The target was a bacterial Crp/Fnr family transcriptional regulator.

Target sequence: MTTITVKKGEIIQHSGTLNSKIYHVKSGLLRGYTIDKKGKEHIFIFAPENWTIADSNPPEIPCELFIDALEDSTVIVMQKNVDDEKDNVKPIIKRLAVLQKRVIMLMSYSAKERYQHFIETYPNILQRVPQKMIASYLGITPEALSTIKNQK

Starting nanobody, numbered sequentially along the chain: QVQLQESGGGLEQPGGSLRLSCATSGVFSGPLLLGWYRQAPGKQRELVATFVLGSTKYYADFVEGRFTISRDNAKNTVYLQMNGLRPEDTAVYYCHALVSPDGGFRFDEYWGQGTQVTVSS

In silico complex, binder last:
Amino acid sequence: MTTITVKKGEIIQHSGTLNSKIYHVKSGLLRGYTIDKKGKEHIFIFAPENWTIADSNPPEIPCELFIDALEDSTVIVMQKNVDDEKDNVKPIIKRLAVLQKRVIMLMSYSAKERYQHFIETYPNILQRVPQKMIASYLGITPEALSTIKNQK
Amino acid sequence: QVQLQESGGGLEQPGGSLRLSCATSGVFSGPLLLGWYRQAPGKQRELVATFVLGSTKYYADFVEGRFTISRDNAKNTVYLQMNGLRPEDTAVYYCHALVSPDGGFRFDEYWGQGTQVTVSS
């Protein structure tokens, strides 16, 4: 376990690498994302203060996510350990429920409902994240997002 | 509510031993960190020893093999066995947990009130 400082814009996990870590945010803001064949970024998750972000693959399997810093950040880095997984069934079930809700959001919510879900999920990052990244997270266009924000 | 309560601090001689206990209570599942920090007068709070992801143990370099962290899950208690005590170990020792209150991706820090350890010079 170690604590590191990460500069804004620094990538701390490259997709396809082995030995992926667990990251807990003490200060700052991370994101997890993928890059498609056209080079477009697709935001999977934001990790503000007190959030933990990790690729779901074990250390021996190449990770799927890029992880970078949207702000200068202080991050606790922890090694994944196989023995730790056998005591974590309840947290895993809870995380599955969170991911299921995100999938349902992307399948069936209106753009306005998706935006409300974002505000509820991340109450403190609206002003800290570029609008195009919020739109990517919500699976809507930046124009649709701007329209929804102005209707309030 | 997660609660942490330390005990076992006191006054010791150099080379002596103390065992600190931390009783944990409340909704407490799957901590990322569970262990001990200390704060000496005029210094920043610093990590002493912690469990990482439930079973892996981590010790700060200054421990130099003198302290042992352990836990009893049946009693919801984590221990710090402190041997070979030195005057520089004089500090308030805090139980610390990093745990998700709802099992999601957010993990909050929880601290005990602290227990004083004093090692006479």

All structures and binding effects described here were computed rather than measured.

The first variant was G30→M/L53→D/Y58→E. Binder G30 in CDR1 had grazed target N88 and P91; in CDR2, L53 had rested on target I22 and K80, and Y58 on M1. With these mutations, the binder was predicted to bind better, and all three were kept. M30 lay against target K86 and N88, and E58 hydrogen-bonded to the M1 backbone. D53 retained I22 while adding hydrogen bonds to target N81 and a salt bridge to K86, polar pairings that plausibly contributed.

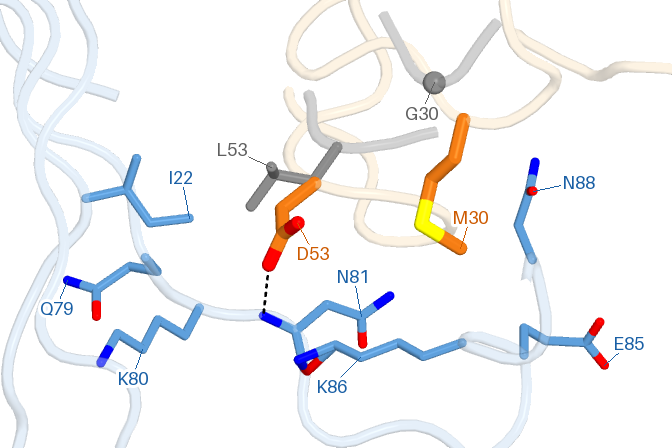
L53→D and G30→M near target I22, N81, K86 and N88, with old side chains gray, new ones orange and target residues blue. Each close-up shows one of several predicted models, with close polar atoms joined by dashes; the discussion ignores those that don't recur across predictions.

L33→S/D53→T/F105→Y changed that aspartate, a CDR1 leucine touching target M1 and M78, and a CDR3 phenylalanine lying on target I45, W51, V98 and L99. The computed call was weaker binding than the best design so far. S33 lost M78, T53 lost N81 and K86, and Y105 lost L99. New hydrogen bonds from CDR2 apparently did not make up for the missing salt bridge and nonpolar contact.

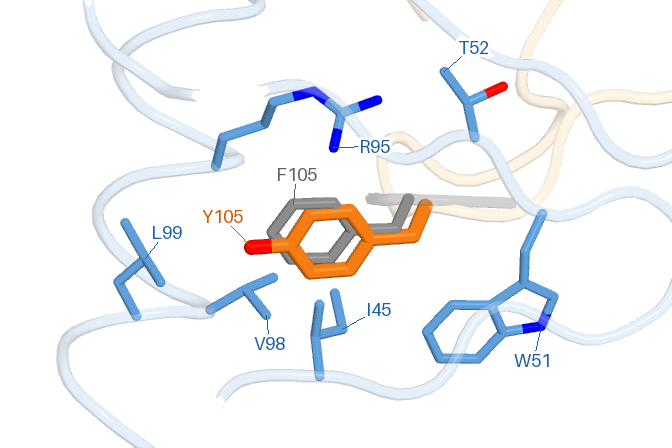
F105→Y among target I45, W51, V98 and L99.

In V52→H/E58→S, both in CDR2, the old valine had touched target M78 and the glutamate had bonded to the M1 backbone. Predicted affinity was compromised. H52 reached both target methionines and S58 preserved the hydrogen bond, but binder D53 lost its salt bridge to K86. The larger histidine may have shifted the loop.

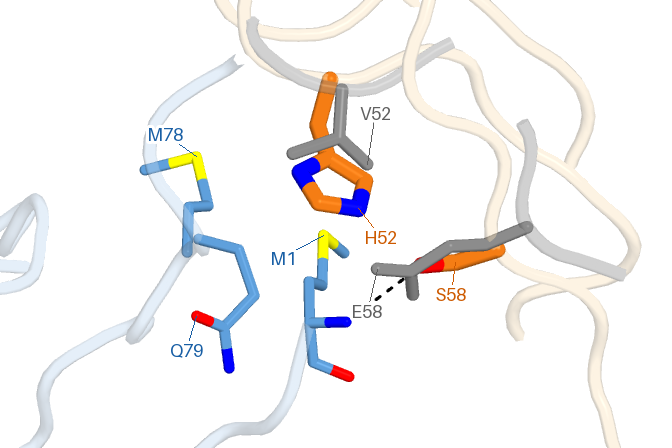
V52→H and E58→S beside target M1, M78 and Q79.

S55→I/D102→N altered two marginal contacts, CDR2's S55 near target N81 and E85, and CDR3's D102 near target K94. This variant was predicted to bind far less tightly than the best design so far. I55 pressed against target N81, D83 and E85, while N102 stayed peripheral. Crowding acidic groups with a hydrocarbon could have been costly, as could removing a negative charge near lysine.

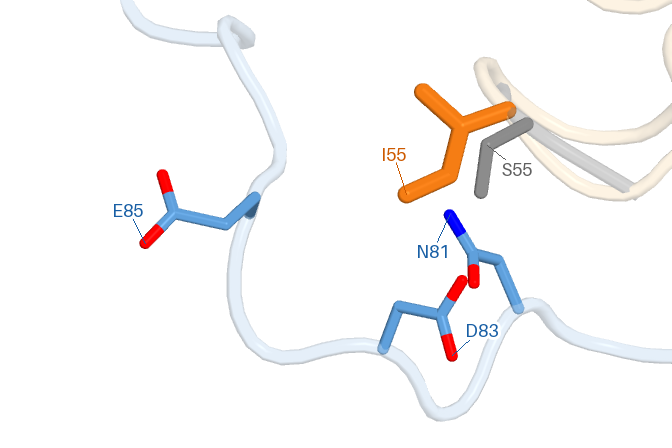
S55→I beside target N81, D83 and E85.

L32→I/L98→I/F105→W exchanged hydrophobic residues. Binder L32 had contacted target I22 and M78, L98 had contacted H24, and F105 had covered the patch around W51. When introduced, these mutations impaired modelled binding. W105 added target R95 and I98 held H24, but I32 lost I22 and the salt bridge to K86 disappeared. Shape seemed to matter beyond hydrophobicity.

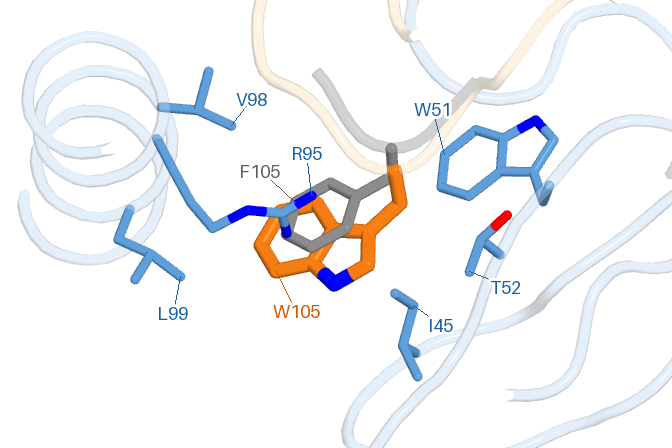
F105→W among target I45, W51, R95, V98 and L99.

In T56→S/F105→G, the CDR2 threonine had only brushed target N81, whereas the phenylalanine had covered target I45, W51, V98 and L99. On evaluation, the pair helped predicted binding and was carried forward. G105 gave up the ring's contacts but kept the backbone hydrogen bond with target T52. Binder S56 settled against N81, R106 gained W51, and L32 gained T52. Removing the ring may have let neighboring residues sit closer, although neither mutation was tested alone.

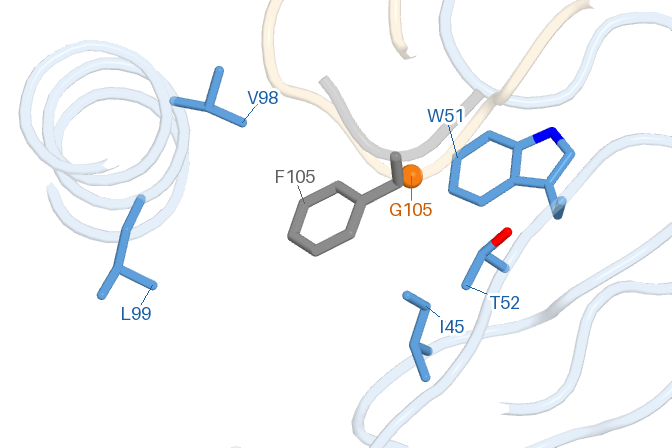
F105→G with target I45, W51, T52, V98 and L99.

G54→N/D102→N/G105→N introduced asparagines. Binder G54 had skimmed target N81 and D84, D102 had skimmed K94 and V98, and G105 had paired with the T52 backbone. With these changes, the binder was expected to bind worse. N105 gained target I45, W51 and hydrogen bonds to T52 and R95, while N54 found no lasting partner and binder R106 lost N50. The contacts did not clearly explain the decline; lost glycine flexibility or negative charge might have contributed.

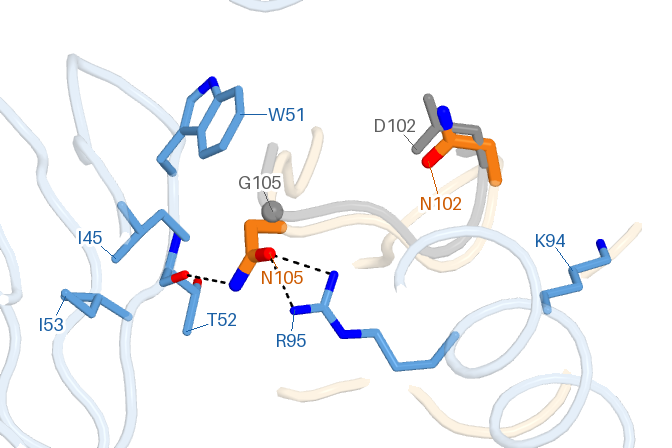
G105→N and D102→N near target W51, T52, K94 and R95.

S29→L/D53→E/R106→V spanned all three CDRs. S29 had grazed target P91, D53 had held target I22 and N81 while close to the like-charged E85, and R106 had lain on target N50 and W51. The computed call was greatly weakened binding. The variant could not be placed reliably, so its contacts were unknown. Lengthening the aspartate or shortening the arginine could each have disturbed an established fit.

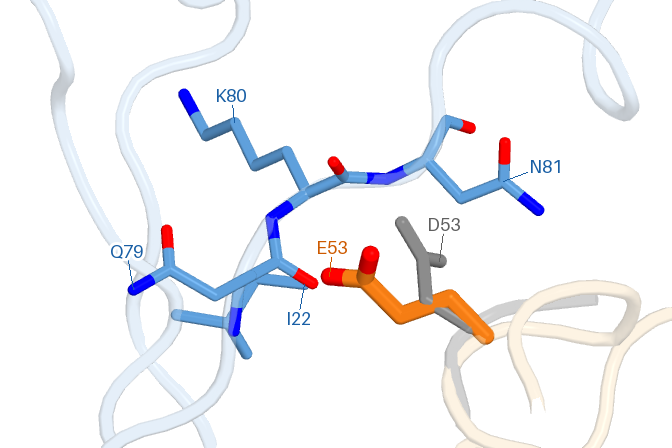
D53→E, overlaid on the earlier design's pose, near target I22, Q79, K80 and N81.

In F28→N/P31→V/P101→E, binder F28 and P101 had made only glancing contact with target K94, and P31 had no consistent partner. Predicted affinity improved, and this became the best design so far. N28 in CDR1 met target K90, E101 in CDR3 formed a backbone hydrogen bond to K94, and V31 remained unengaged. Polar and acidic residues probably suited this lysine-bearing helix, and replacing the prolines may have let the loops adjust.

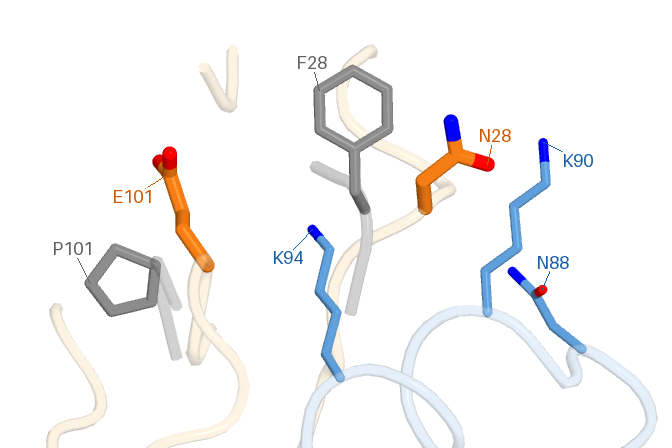
F28→N and P101→E near target N88, K90 and K94.

D102→W/G104→L/G105→M added bulk to CDR3. D102 had lightly touched target K94 and V98, G104 had brushed R95 and V98, and G105 had bonded to T52. The variant was predicted to bind much less tightly than the best design so far. No dependable complex emerged. The loop may have needed its glycines or its negative charge to lie beside the basic helix.

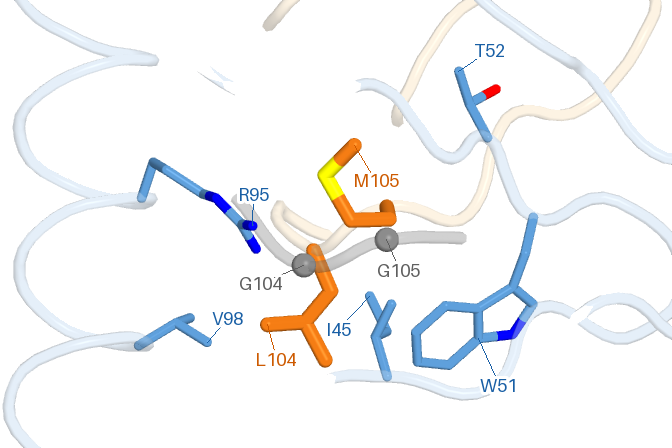
G105→M and G104→L near target I45, W51, T52, R95 and V98.

L98→F/F107→W enlarged two CDR3 residues. L98 had rested on target H24, and F107 had lain on target T52 while pairing backbones with N50. Introduced together, they severely impaired modelled binding. The binding geometry was too uncertain to assign contacts, but one possibility was that the larger rings lacked room.

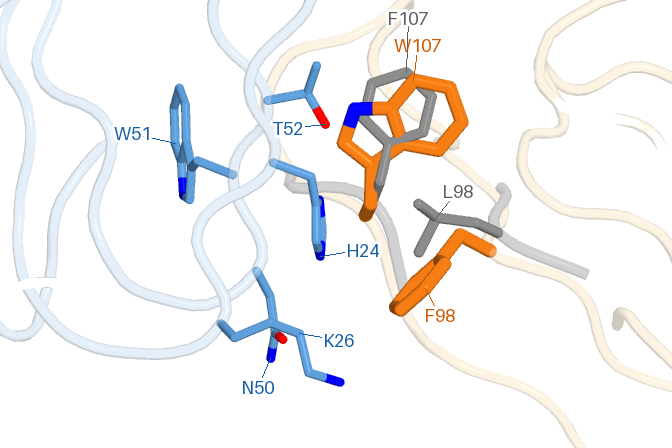
F107→W and L98→F near target H24, K26, N50 and T52.

L98→V/D102→K/G105→Y replaced the leucine on target H24, the aspartate near target K94 and V98, and the glycine paired with target T52. In the computed evaluation, this combination hurt binding badly and gave no trustworthy placement. A lysine facing K94 could have been repelled, while valine shortened the reach toward H24 and tyrosine restored bulk at 105.

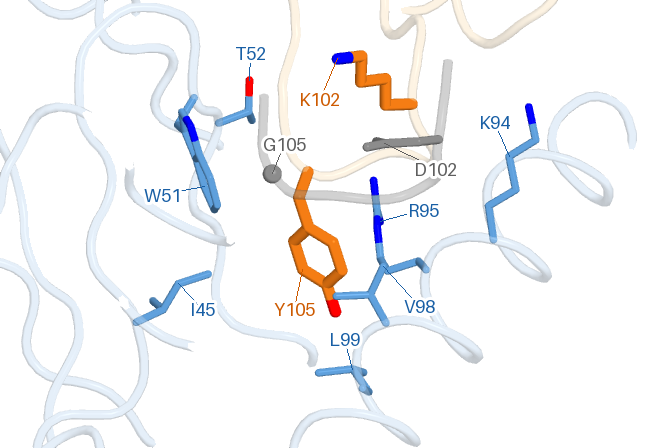
G105→Y and D102→K near target W51, T52, K94 and R95.

In S56→R/G105→S/F107→E, binder S56 had contacted target N81, G105 had bonded to T52, and F107 had engaged both N50 and T52. With these mutations, the binder was expected to bind far worse. Its position on the target was unresolved. Putting a charge where the phenyl ring had covered T52 was a plausible cause, though inseparable from the other changes.

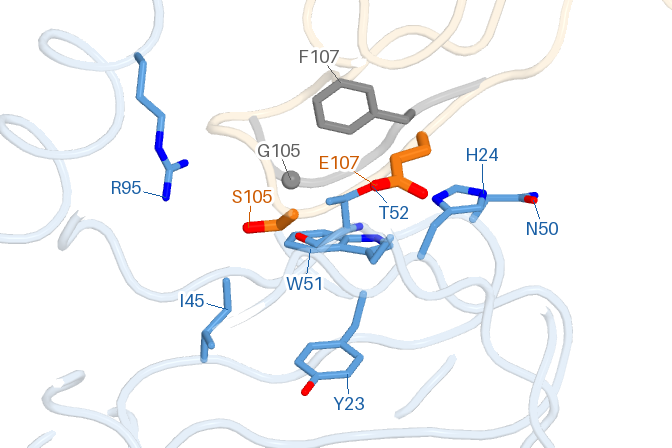
F107→E and G105→S, overlaid on the earlier design's pose, near target H24, N50, W51 and T52.

N28→M/V52→A/D108→Q changed binder residues that had, respectively, touched target K90, rested on M78 and grazed N50. Predicted affinity was heavily compromised. Neither M28 nor Q108 held a contact, and A52 lost M78. Elsewhere, binder S29 gained a hydrogen bond to K94, but E58 lost its packing against M1 and G103 its bond to R95. Alanine was probably too short for M78, and the losses suggested a wider loosening.

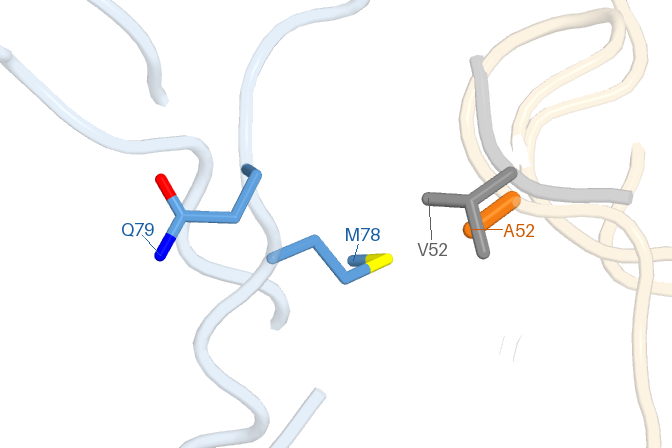
V52→A beside target M78 and Q79.

L98→S/G105→N/F107→L altered the CDR3 residues that had engaged target H24, T52 and N50. This variant was predicted to bind far less tightly than the best design so far. L107 preserved the phenylalanine's contacts and N105 added target I45 and W51, but S98 let go of H24. Binder L32 and D53 also lost I22, and D53 lost a hydrogen bond to N81. The leucine at 98 may have helped seat the other loops as well.

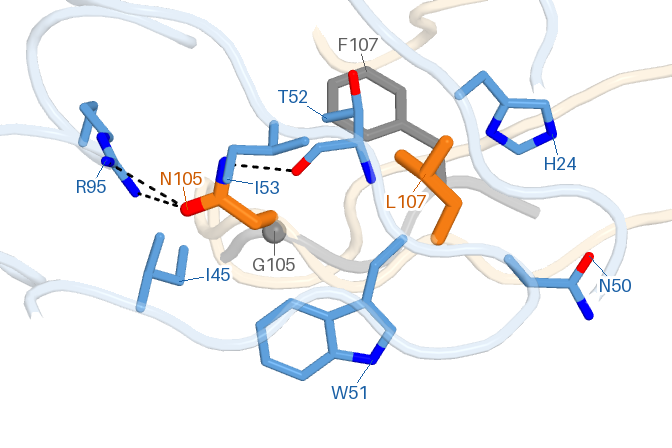
G105→N and F107→L near target H24, I45, N50, W51 and T52.

The best design overall carried F28→N/G30→M/P31→V/L53→D/T56→S/Y58→E/P101→E/F105→G. It was predicted to bind far better than the starting nanobody, with a confidently modelled interface.

Final sequence: QVQLQESGGGLEQPGGSLRLSCATSGVNSMVLLLGWYRQAPGKQRELVATFVDGSSKEYADFVEGRFTISRDNAKNTVYLQMNGLRPEDTAVYYCHALVSEDGGGRFDEYWGQGTQVTVSS

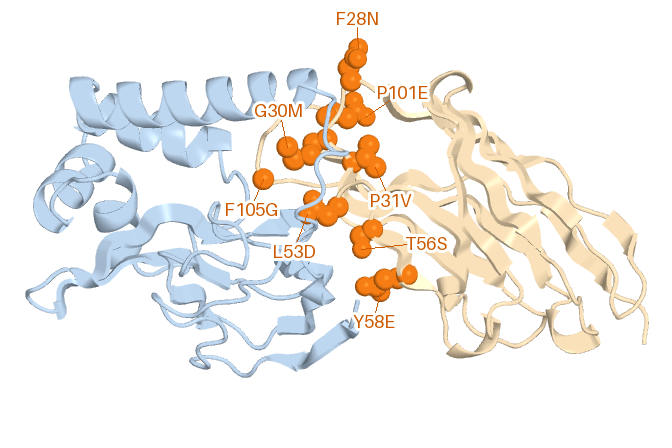
The whole final complex, with the target pale blue, the binder pale orange and side chains that differ from the start as orange spheres.

Because mutations always came in groups, preferences at single positions remained inferences. The predictions favored a CDR3 that paired its backbone with target T52 and N50, with glycine at 105, phenylalanine at 107 and R106 lying along N50 and W51. Beside these, binder L98 covered target H24 and E109 formed a salt bridge with K26. Medium-sized aliphatic residues at binder 32, 33 and 52 suited the nonpolar surface of target M1, I22 and M78.

Around that core, the predictions favored polar side chains: aspartate at 53 for target N81 and K86, serines at 55 and 56 beside N81, glutamate at 58 by M1, and N28, E101 and D102 toward the helix bearing K90 and K94. They disfavored variants that added bulk at binder 104 or 105, replaced L98 or F107, shrank the residues on target M78, removed the negative charge at 102, or placed a hydrophobic side chain against target D83 and E85.